# Reading the interface between a minibinder and pyruvate kinase

Target, from a gammaproteobacterial pyruvate kinase: MPVVWHAMQDVMRKLLAKVERAEAVCSQEAMDDIILASDVVMVARGDLGVEIGDPELVGIQKALIRRARQLNRAVITATQMMESMITNPMPTRAEVMDVANAVLDGTDAVMLSAETAAGQYPSETVAAMARVLPGGGKNPEHQRF

Starting minibinder, 71 residues: RRLRERPIPAAIALTAPIDEIDEDDLGAAFRILADQPLEYRRGEVDGSPRSFPFRTSEGHTIHFINPEDLR

Predicted complex (target, then binder):
């Protein structure tokens, strides 16, 4: 490829890439490639889980978040964060722990989609999410590495 | 003094299915939020959570919510 094409690729870097297909996470090289090609990486867990299977999902989520942070890219954890709240006024403990785990993994944001777009309890869902986000990190003022 | 490593994550609330929202619009919105964390104002707003709205090209709204504005 011409040098101009490479320079244009660097300038034309994607703003956000959704990670939702097995091809994006089939190797560390594939993950690094998609992370470096964008400013923001979104872990689209619903579709990714269908592609790679639910048992593998949390490991891949942690790897993506860790690598995005290592490569100085922003990361969003998305889909099925508090899905039960589409029809229920309170989240399940599993959902609370799932959001807290994403915070502990180091996600820069969490995303509500169907819960707030089509759910019966959009305000309650946002409030529940907001309660978990500060508490996900146990005493961050005392963390040292 | 402790080194600060982790700001509280933002909450993003969509008003449309994620499949109807352009990836470039999501990225643009998130970059604007990340570049303007001080644009969140603390204060009372009709009992509603404070949000930073972004309008997509399709007319949907993406809400970025700083959890500190809810407390």
């Amino acid at each position: 490829m011409p040098v101009v094409w490479h320079a244009m690729q660097d300038v034309m870097r994607k703003l956000l890439a959704k990670v939702e297909r097995a091809e994006a996470v089939c190797s560390q090289e594939a993950m690094d490639d998609i992370i470096l090609a964008s400013d923001v990486v979104m872990v689209a867990r619903g579709d990714l889980g269908v592609e790679i299977g639910d048992p593998e999902l949390v490991g891949i989520q942690k790897a993506l978040i860790r690598r995005a942070r290592q490569l100085n890219r922003a990361v969003i954890t998305a889909t099925q964060m508090m899905e039960s709240m589409i029809t229920n006024p309170m989240p399940t403990r599993a959902e609370v722990m799932d959001v807290a785990n994403a915070v502990l993994d180091g996600t820069d944001a969490v995303m509500l989609s169907a819960e707030t777009a089509a759910g019966q309890y959009p305000s309650e869902t946002v409030a529940a999410m907001a309660r978990v986000l500060p508490g996900g990190g146990k005493n961050p003022e005392h963390q040292r590495f | 003094r402790r080194l600060r490593e982790r700001p509280i994550p933002a909450a993003i609330a969509l008003t449309a299915p994620i499949d109807e929202i352009d990836e470039d619009d999501l990225g643009a919105a998130f970059r604007i939020l990340a570049d303007q964390p001080l644009e969140y104002r603390r204060g009372e707003v009709d009992g509603s959570p404070r949000s930073f709205p972004f309008r997509t090209s399709e007319g949907h709204t993406i809400h970025f919510i700083n959890p500190e504005d809810l407390r």

The site centers on a target strand running from Ala109 to Leu112, which pairs with the binder's first strand through backbone hydrogen bonds. On one side, target Val40, Met42, Ile76 and Met111 form a hydrophobic patch, partly covered by the binder's first helix. On the other, a target helix and loop present Val126, Met129, Ala130 and Leu133. Charged target residues, including Asp39, Arg69 and Asp108, lie around the rim.

All structures and binding effects described here are computed, with no experimental measurement behind them. Each round mutates the best design so far and is judged against it.

## The N-terminal loop and the start of the helix

Round 1 makes E5M, which is predicted to be neutral. Binder Glu5, in a loop, has no lasting contact with the target, whereas methionine reaches target Asp108. A nonpolar side chain probably gains little from meeting a carboxylate, and the mutation is not kept.

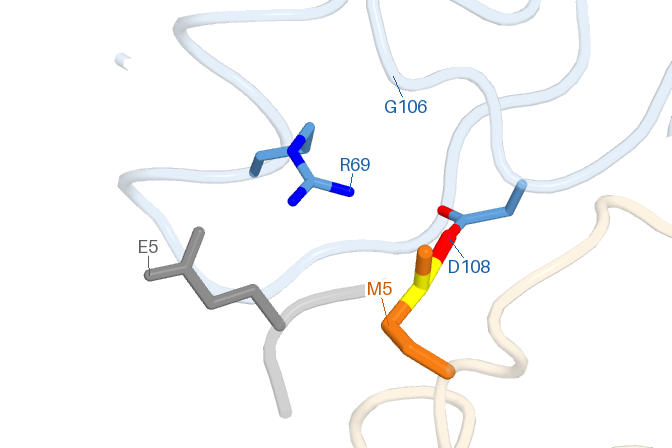
E5M near target Arg69, Gly106 and Asp108, with the old binder overlaid on the new pose, the old side chain gray, the new one orange and target residues blue. Only one of the repeated predictions is pictured each time, with dashes for its possible hydrogen bonds; the text counts only contacts that most of the models share.

In round 2, E23P leaves predicted affinity about the same. Glu23, in the binder's helix, touches target Leu16 and Lys18 but lies near the like charge of target Glu20. Proline keeps only the Lys18 contact, and the binder shifts, bringing its Leu26 against target Met111. Gains and losses may cancel, and Glu23 stays.

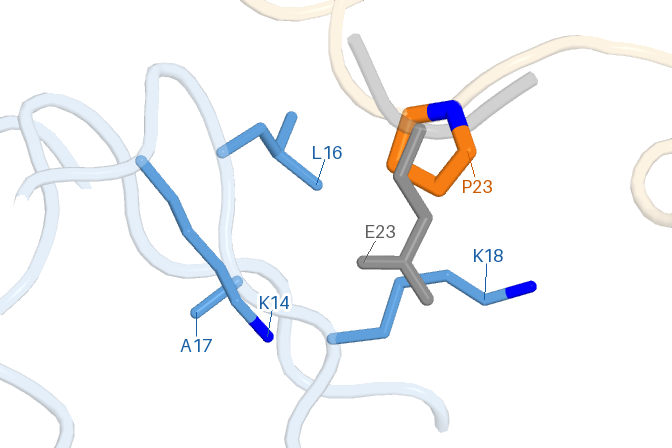
E23P beside target Lys14, Leu16, Ala17 and Lys18.

## The paired strand and its surroundings

Round 3 tests I12L, and the modelled interaction is essentially unchanged. Binder Ile12 forms backbone hydrogen bonds with target Val110 and Leu112, while its side chain rests on target Ile76, Ala109 and Met111. Leucine preserves the bonds and the Met111 contact, which apparently suffices, but it is not adopted.

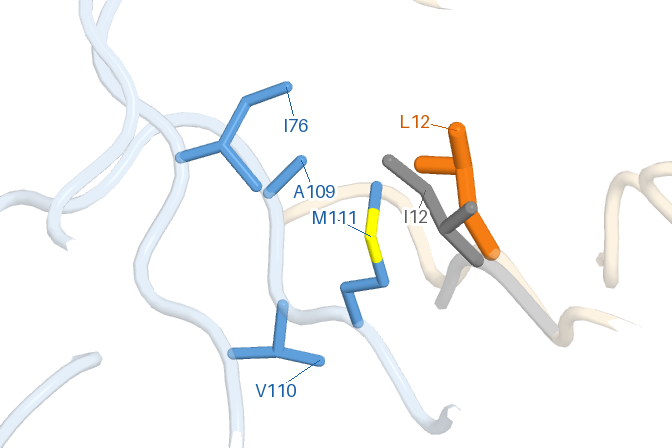
I12L with target Ile76, Ala109, Val110 and Met111.

Round 4 combines P9Q, I12E and A13I, and predicted affinity decreases. Beforehand, binder Pro9 sits against target Val103, Thr107 and Leu133, binder Ile12 covers the hydrophobic patch, and binder Ala13 meets target Thr116. The variant cannot be placed reliably, so its contacts are unknown. Burying a glutamate is a plausible cost, though no single mutation is isolated. All three are dropped.

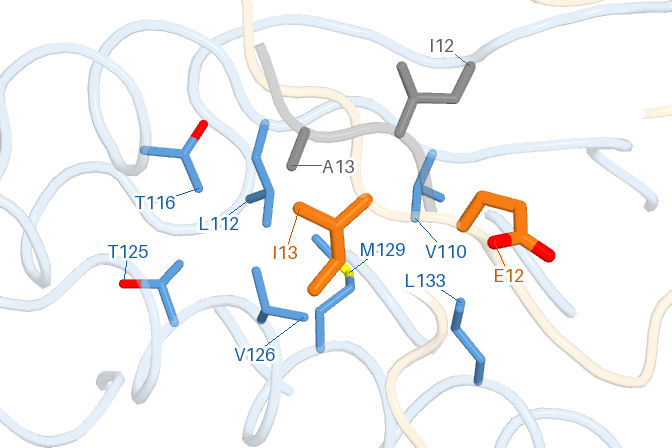
I12E and A13I laid onto the earlier pose, near target Val110, Leu112, Thr116 and Met129.

L14F, in round 5, is expected to reduce affinity. Binder Leu14 touches target Met111 and Ser113, and its backbone bonds to target Leu112, Thr116 and Ala117. With phenylalanine, the binder's placement becomes uncertain. The rigid ring may be too bulky for this closely held stretch of strand, and leucine remains.

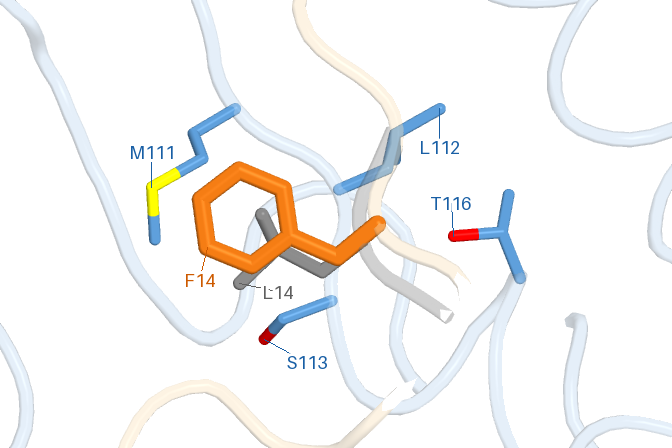
L14F among target Met111, Leu112, Ser113 and Thr116.

Round 6 introduces P9V, with little change in predicted affinity. In the binder loop leading into the strand, valine keeps proline's contact with target Leu133 and trades target Val103 and Thr107 for Ala109 and Pro134. The binder moves, and its Ile8 leaves target Leu133 and Pro134. This looks like an even exchange, so Pro9 stays.

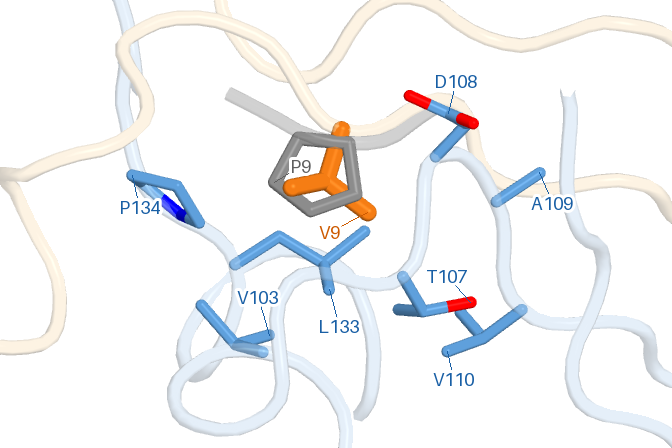
P9V with target Val103, Thr107, Ala109, Leu133 and Pro134.

The mutation in round 7, R31Y, is predicted to be neutral. Arg31 on the binder's helix forms a salt bridge with target Asp39, while tyrosine finds no consistent partner. The bridge seems to contribute little, as is common where water competes for the charges. The starting design remains the best so far.

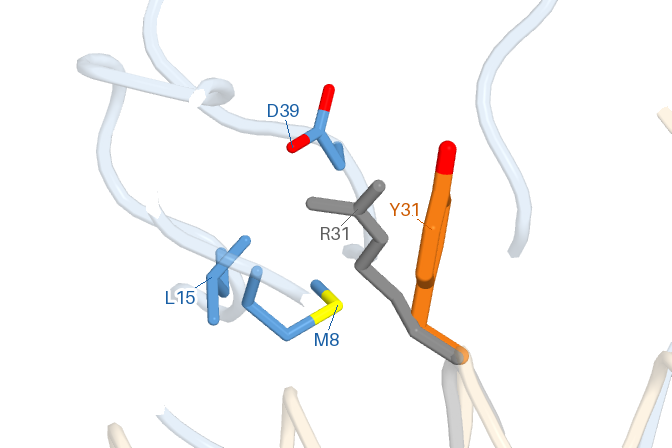
R31Y near target Met8, Leu15 and Asp39.

Round 8 makes A10M, and the modelled interaction gets much stronger. Alanine and methionine at this binder strand position form the same backbone hydrogen bonds with target Asp108 and Val110, so the contacts do not explain the gain. One possibility is that methionine, which favors strand geometry more than alanine does, steadies the pairing. A10M is carried forward.

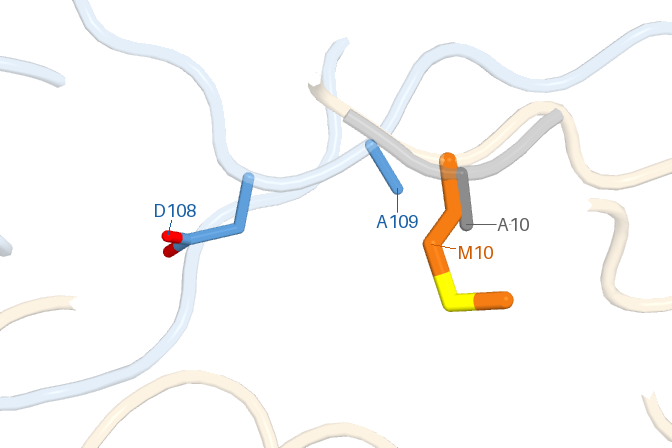
A10M beside target Asp108 and Ala109.

With A13L, L14I and R42V in round 9, predicted affinity is far lower. Binder residue 13 moves from target Thr116 to Leu112, Val126 and Met129. Binder Ile14 now bonds to target Val110 and Leu112, the usual partners of binder Ile12, and binder Met10 loses its bond to target Asp108. Binder residue 42 stays out of contact. The strand appears to slip out of register, though the responsible mutation is unclear, and the set is discarded.

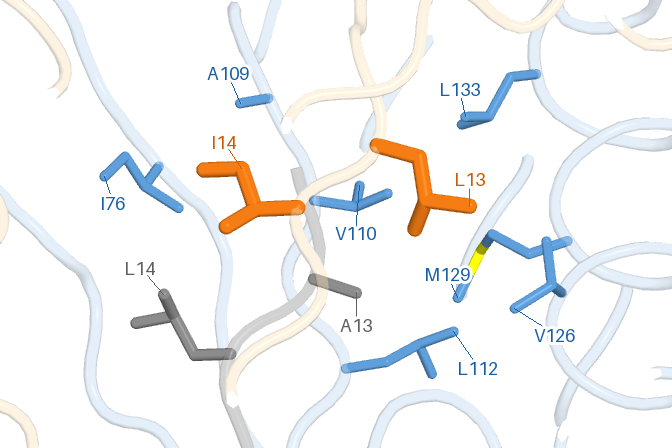
L14I and A13L near target Ile76, Val110, Leu112, Val126 and Met129, with the old binder overlaid on the new pose.

## The helix and the hydrophobic patch

Round 10 tests R42I, which is predicted to be deleterious. Neither side chain at this binder helix position holds a contact with the target, yet the pose shifts, and binder Arg4 replaces binder Arg6 near the like charge of target Arg69. The effect may be indirect, through the binder's own fold or charge. Arg42 is retained.

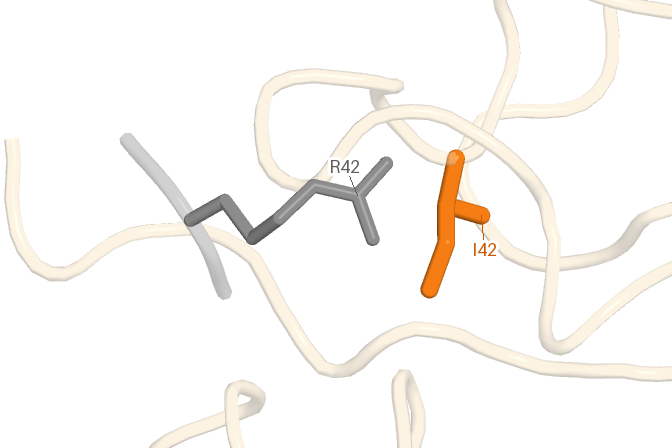
R42I with the old binder overlaid on the new pose and no target residue close enough to draw.

In round 11, I12W makes the modelled interaction weaker. Tryptophan keeps the backbone pairing and still meets target Ile76 and Met111, but loses target Ala109. Leucine loses that contact without penalty, so bulk is the likelier problem: the binder shifts, and its Phe30 comes away from target Ile76. Ile12 stays.

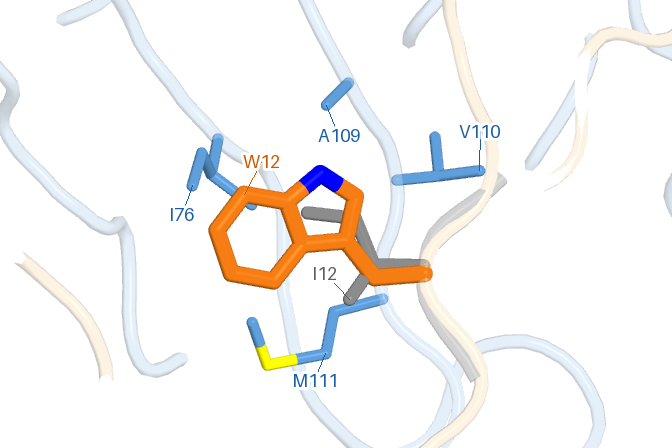
I12W with target Ile76, Ala109, Val110 and Met111.

Round 12 brings F30I, and predicted affinity decreases. In the best design so far, Phe30 reaches from the binder's helix to target Leu16, Val40, Met42 and Ile76. Isoleucine holds only Val40 and Ile76, in a shifted pose. Its branch next to the backbone may limit its reach and suit the helix poorly, and it is set aside.

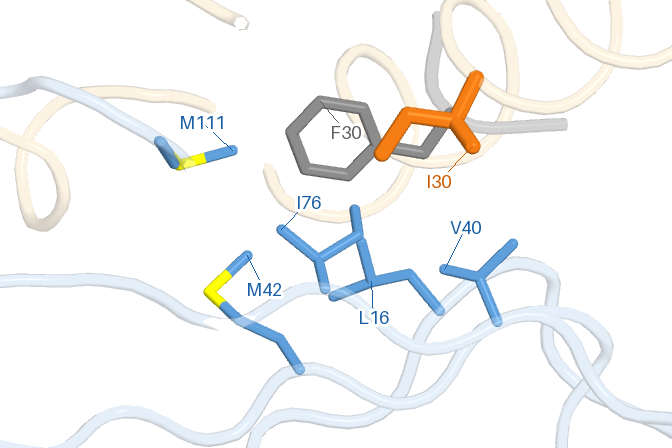
F30I facing target Leu16, Val40, Met42, Ile76 and Met111.

R42Q, in round 13, is expected to reduce affinity and is not kept. Like arginine, glutamine at this binder position has no stable target partner, so the contacts offer no explanation. Since polar and hydrophobic replacements both fare worse, arginine's charge or length may matter.

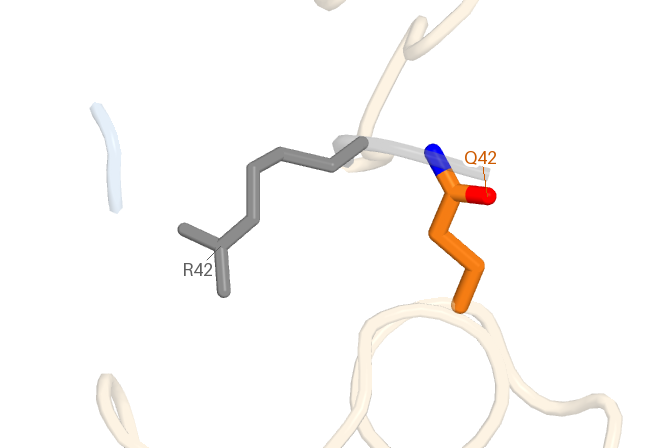
R42Q with the old binder overlaid on the new pose and no target residue within drawing range.

Round 14 combines I12R, F30L and P37V, and the modelled interaction gets much weaker. The binder adopts a different pose, with its Leu30 on target Leu15, Leu16 and Val40 and its previously unengaged position 37 on target Ala74 and Asp108. Binder Arg12 keeps neither isoleucine's packing nor its backbone bonds. A charge facing the hydrophobic patch is the likeliest cause, though it is not tested alone. The variant is dropped.

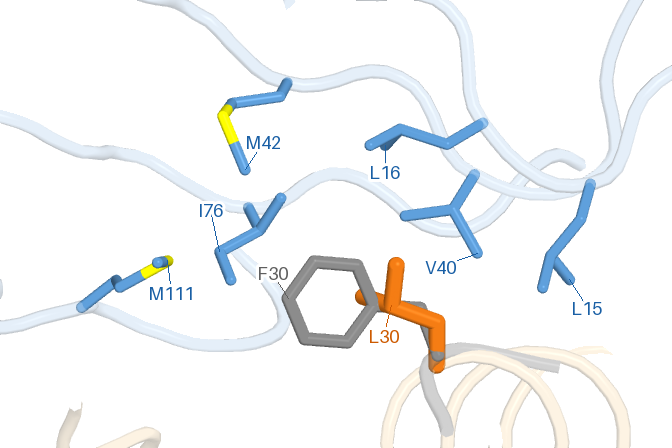
F30L with target Leu15, Leu16, Val40, Met42, Ile76 and Met111.

After A28R in round 15, predicted affinity is lower. Both alanine and arginine at this binder helix position only graze target Leu15, so the contacts leave the loss unexplained. Ala28 remains.

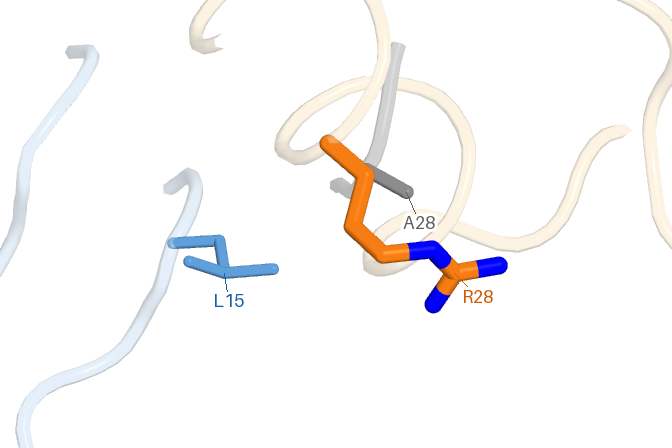
A28R beside target Leu15.

Round 16 makes F30L alone, and predicted affinity increases. Binder Leu30 keeps phenylalanine's contacts with target Leu16, Val40 and Ile76, and exchanges target Met42 for Met111. Isoleucine is the same size and fares worse, so leucine's shape and its preference for helices probably matter. The result also suggests that the loss in round 14 involves the accompanying mutations. F30L joins A10M in the best design so far.

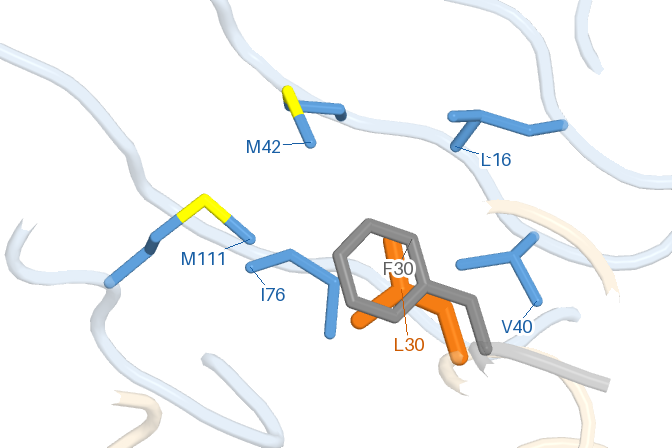
F30L facing target Leu16, Val40, Met42, Ile76 and Met111.

## The edges of the site

Round 17 introduces A11I, L33W and P37I, a set predicted to be beneficial. In the binder's strand, Ala11 only skims the target, whereas Ile11 settles against target Leu112, Met129, Ala130 and Leu133. In the binder's helix, Trp33 turns leucine's marginal contacts with target Ala74, Ile76 and Ala109 into firm ones and adds target Asp108. Binder Ile37 also reaches Asp108, where proline has no contact.

Some contacts are lost: binder Leu14 leaves target Met111, binder Leu26 leaves target Leu16, and binder Glu23 gives up a salt bridge to target Lys18. Filling loosely packed space plausibly outweighs these costs, although the credit cannot be divided among the mutations. All three are carried forward.

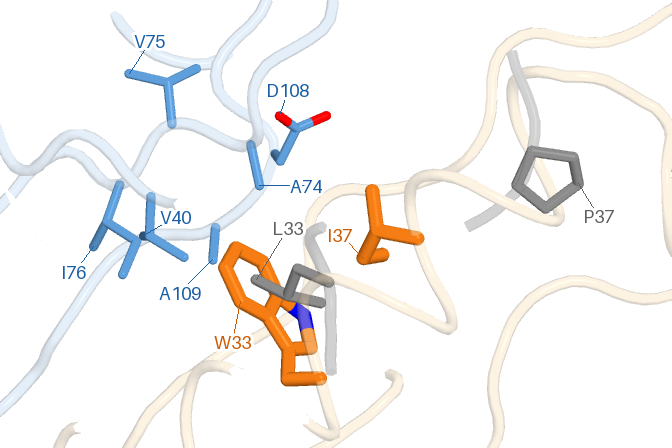
L33W and P37I near target Ala74, Ile76, Asp108 and Ala109.

Round 18 tests E5L, R41P and L70S, and predicted affinity decreases. Binder Arg41 lies against the like-charged target Arg69, but it also bonds to the backbone of target Arg73 and forms a salt bridge with target Asp108. Proline loses all of this and may distort the helix, and binder Leu30 parts from target Ile76. In the binder's loops, Leu5 gains a faint contact with target Lys138, while Ser70 still brushes target Ala130 but no longer Val126. R41P is the main suspect, without being isolated, and none of the three is kept.

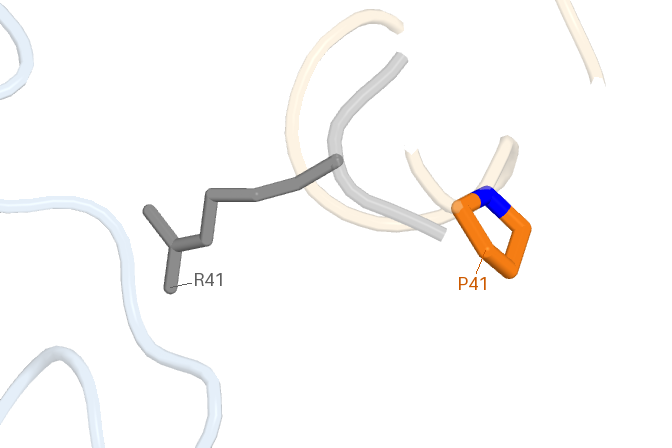
R41P with the old binder overlaid on the new pose and no target residue near enough to show.

## The interface as a whole

The best design overall carries A10M, A11I, F30L, L33W and P37I, and its predicted affinity is far higher than that of the start.

Its sequence is: RRLRERPIPMIIALTAPIDEIDEDDLGAALRIWADQILEYRRGEVDGSPRSFPFRTSEGHTIHFINPEDLR

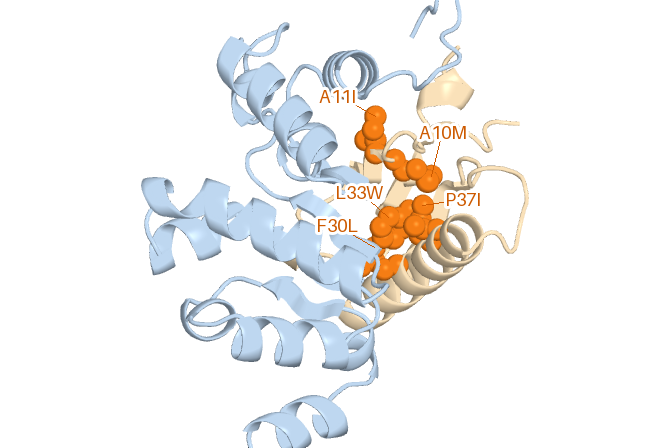
The whole final complex, with the target pale blue, the binder pale orange and the side chains that differ from the start as orange spheres.

The predictions favor a binder strand, residues 10 to 14, held in register by backbone bonds to target Asp108, Val110, Leu112 and Ala117. Along it, they favor methionine at 10, a medium aliphatic side chain at 12 over target Met111, and leucine at 14. Aromatic bulk at 12 or 14 is expected to reduce affinity, as are the combinations that put a charge at 12.

On the binder's helix, the predictions favor leucine at 30, against target Leu16 and Ile76, over both phenylalanine and isoleucine. Tryptophan at 33 and isoleucine at 37, near target Asp108, are favored as a group with isoleucine at 11, which faces target Met129 and Leu133. Binder positions 5, 9, 23 and 31 tolerate the single replacements tried. The predictions argue for keeping binder Ala28 and Arg42 despite their lack of firm target contacts and, more tentatively, for keeping arginine and avoiding proline at 41, where the helix meets target Arg73 and Asp108.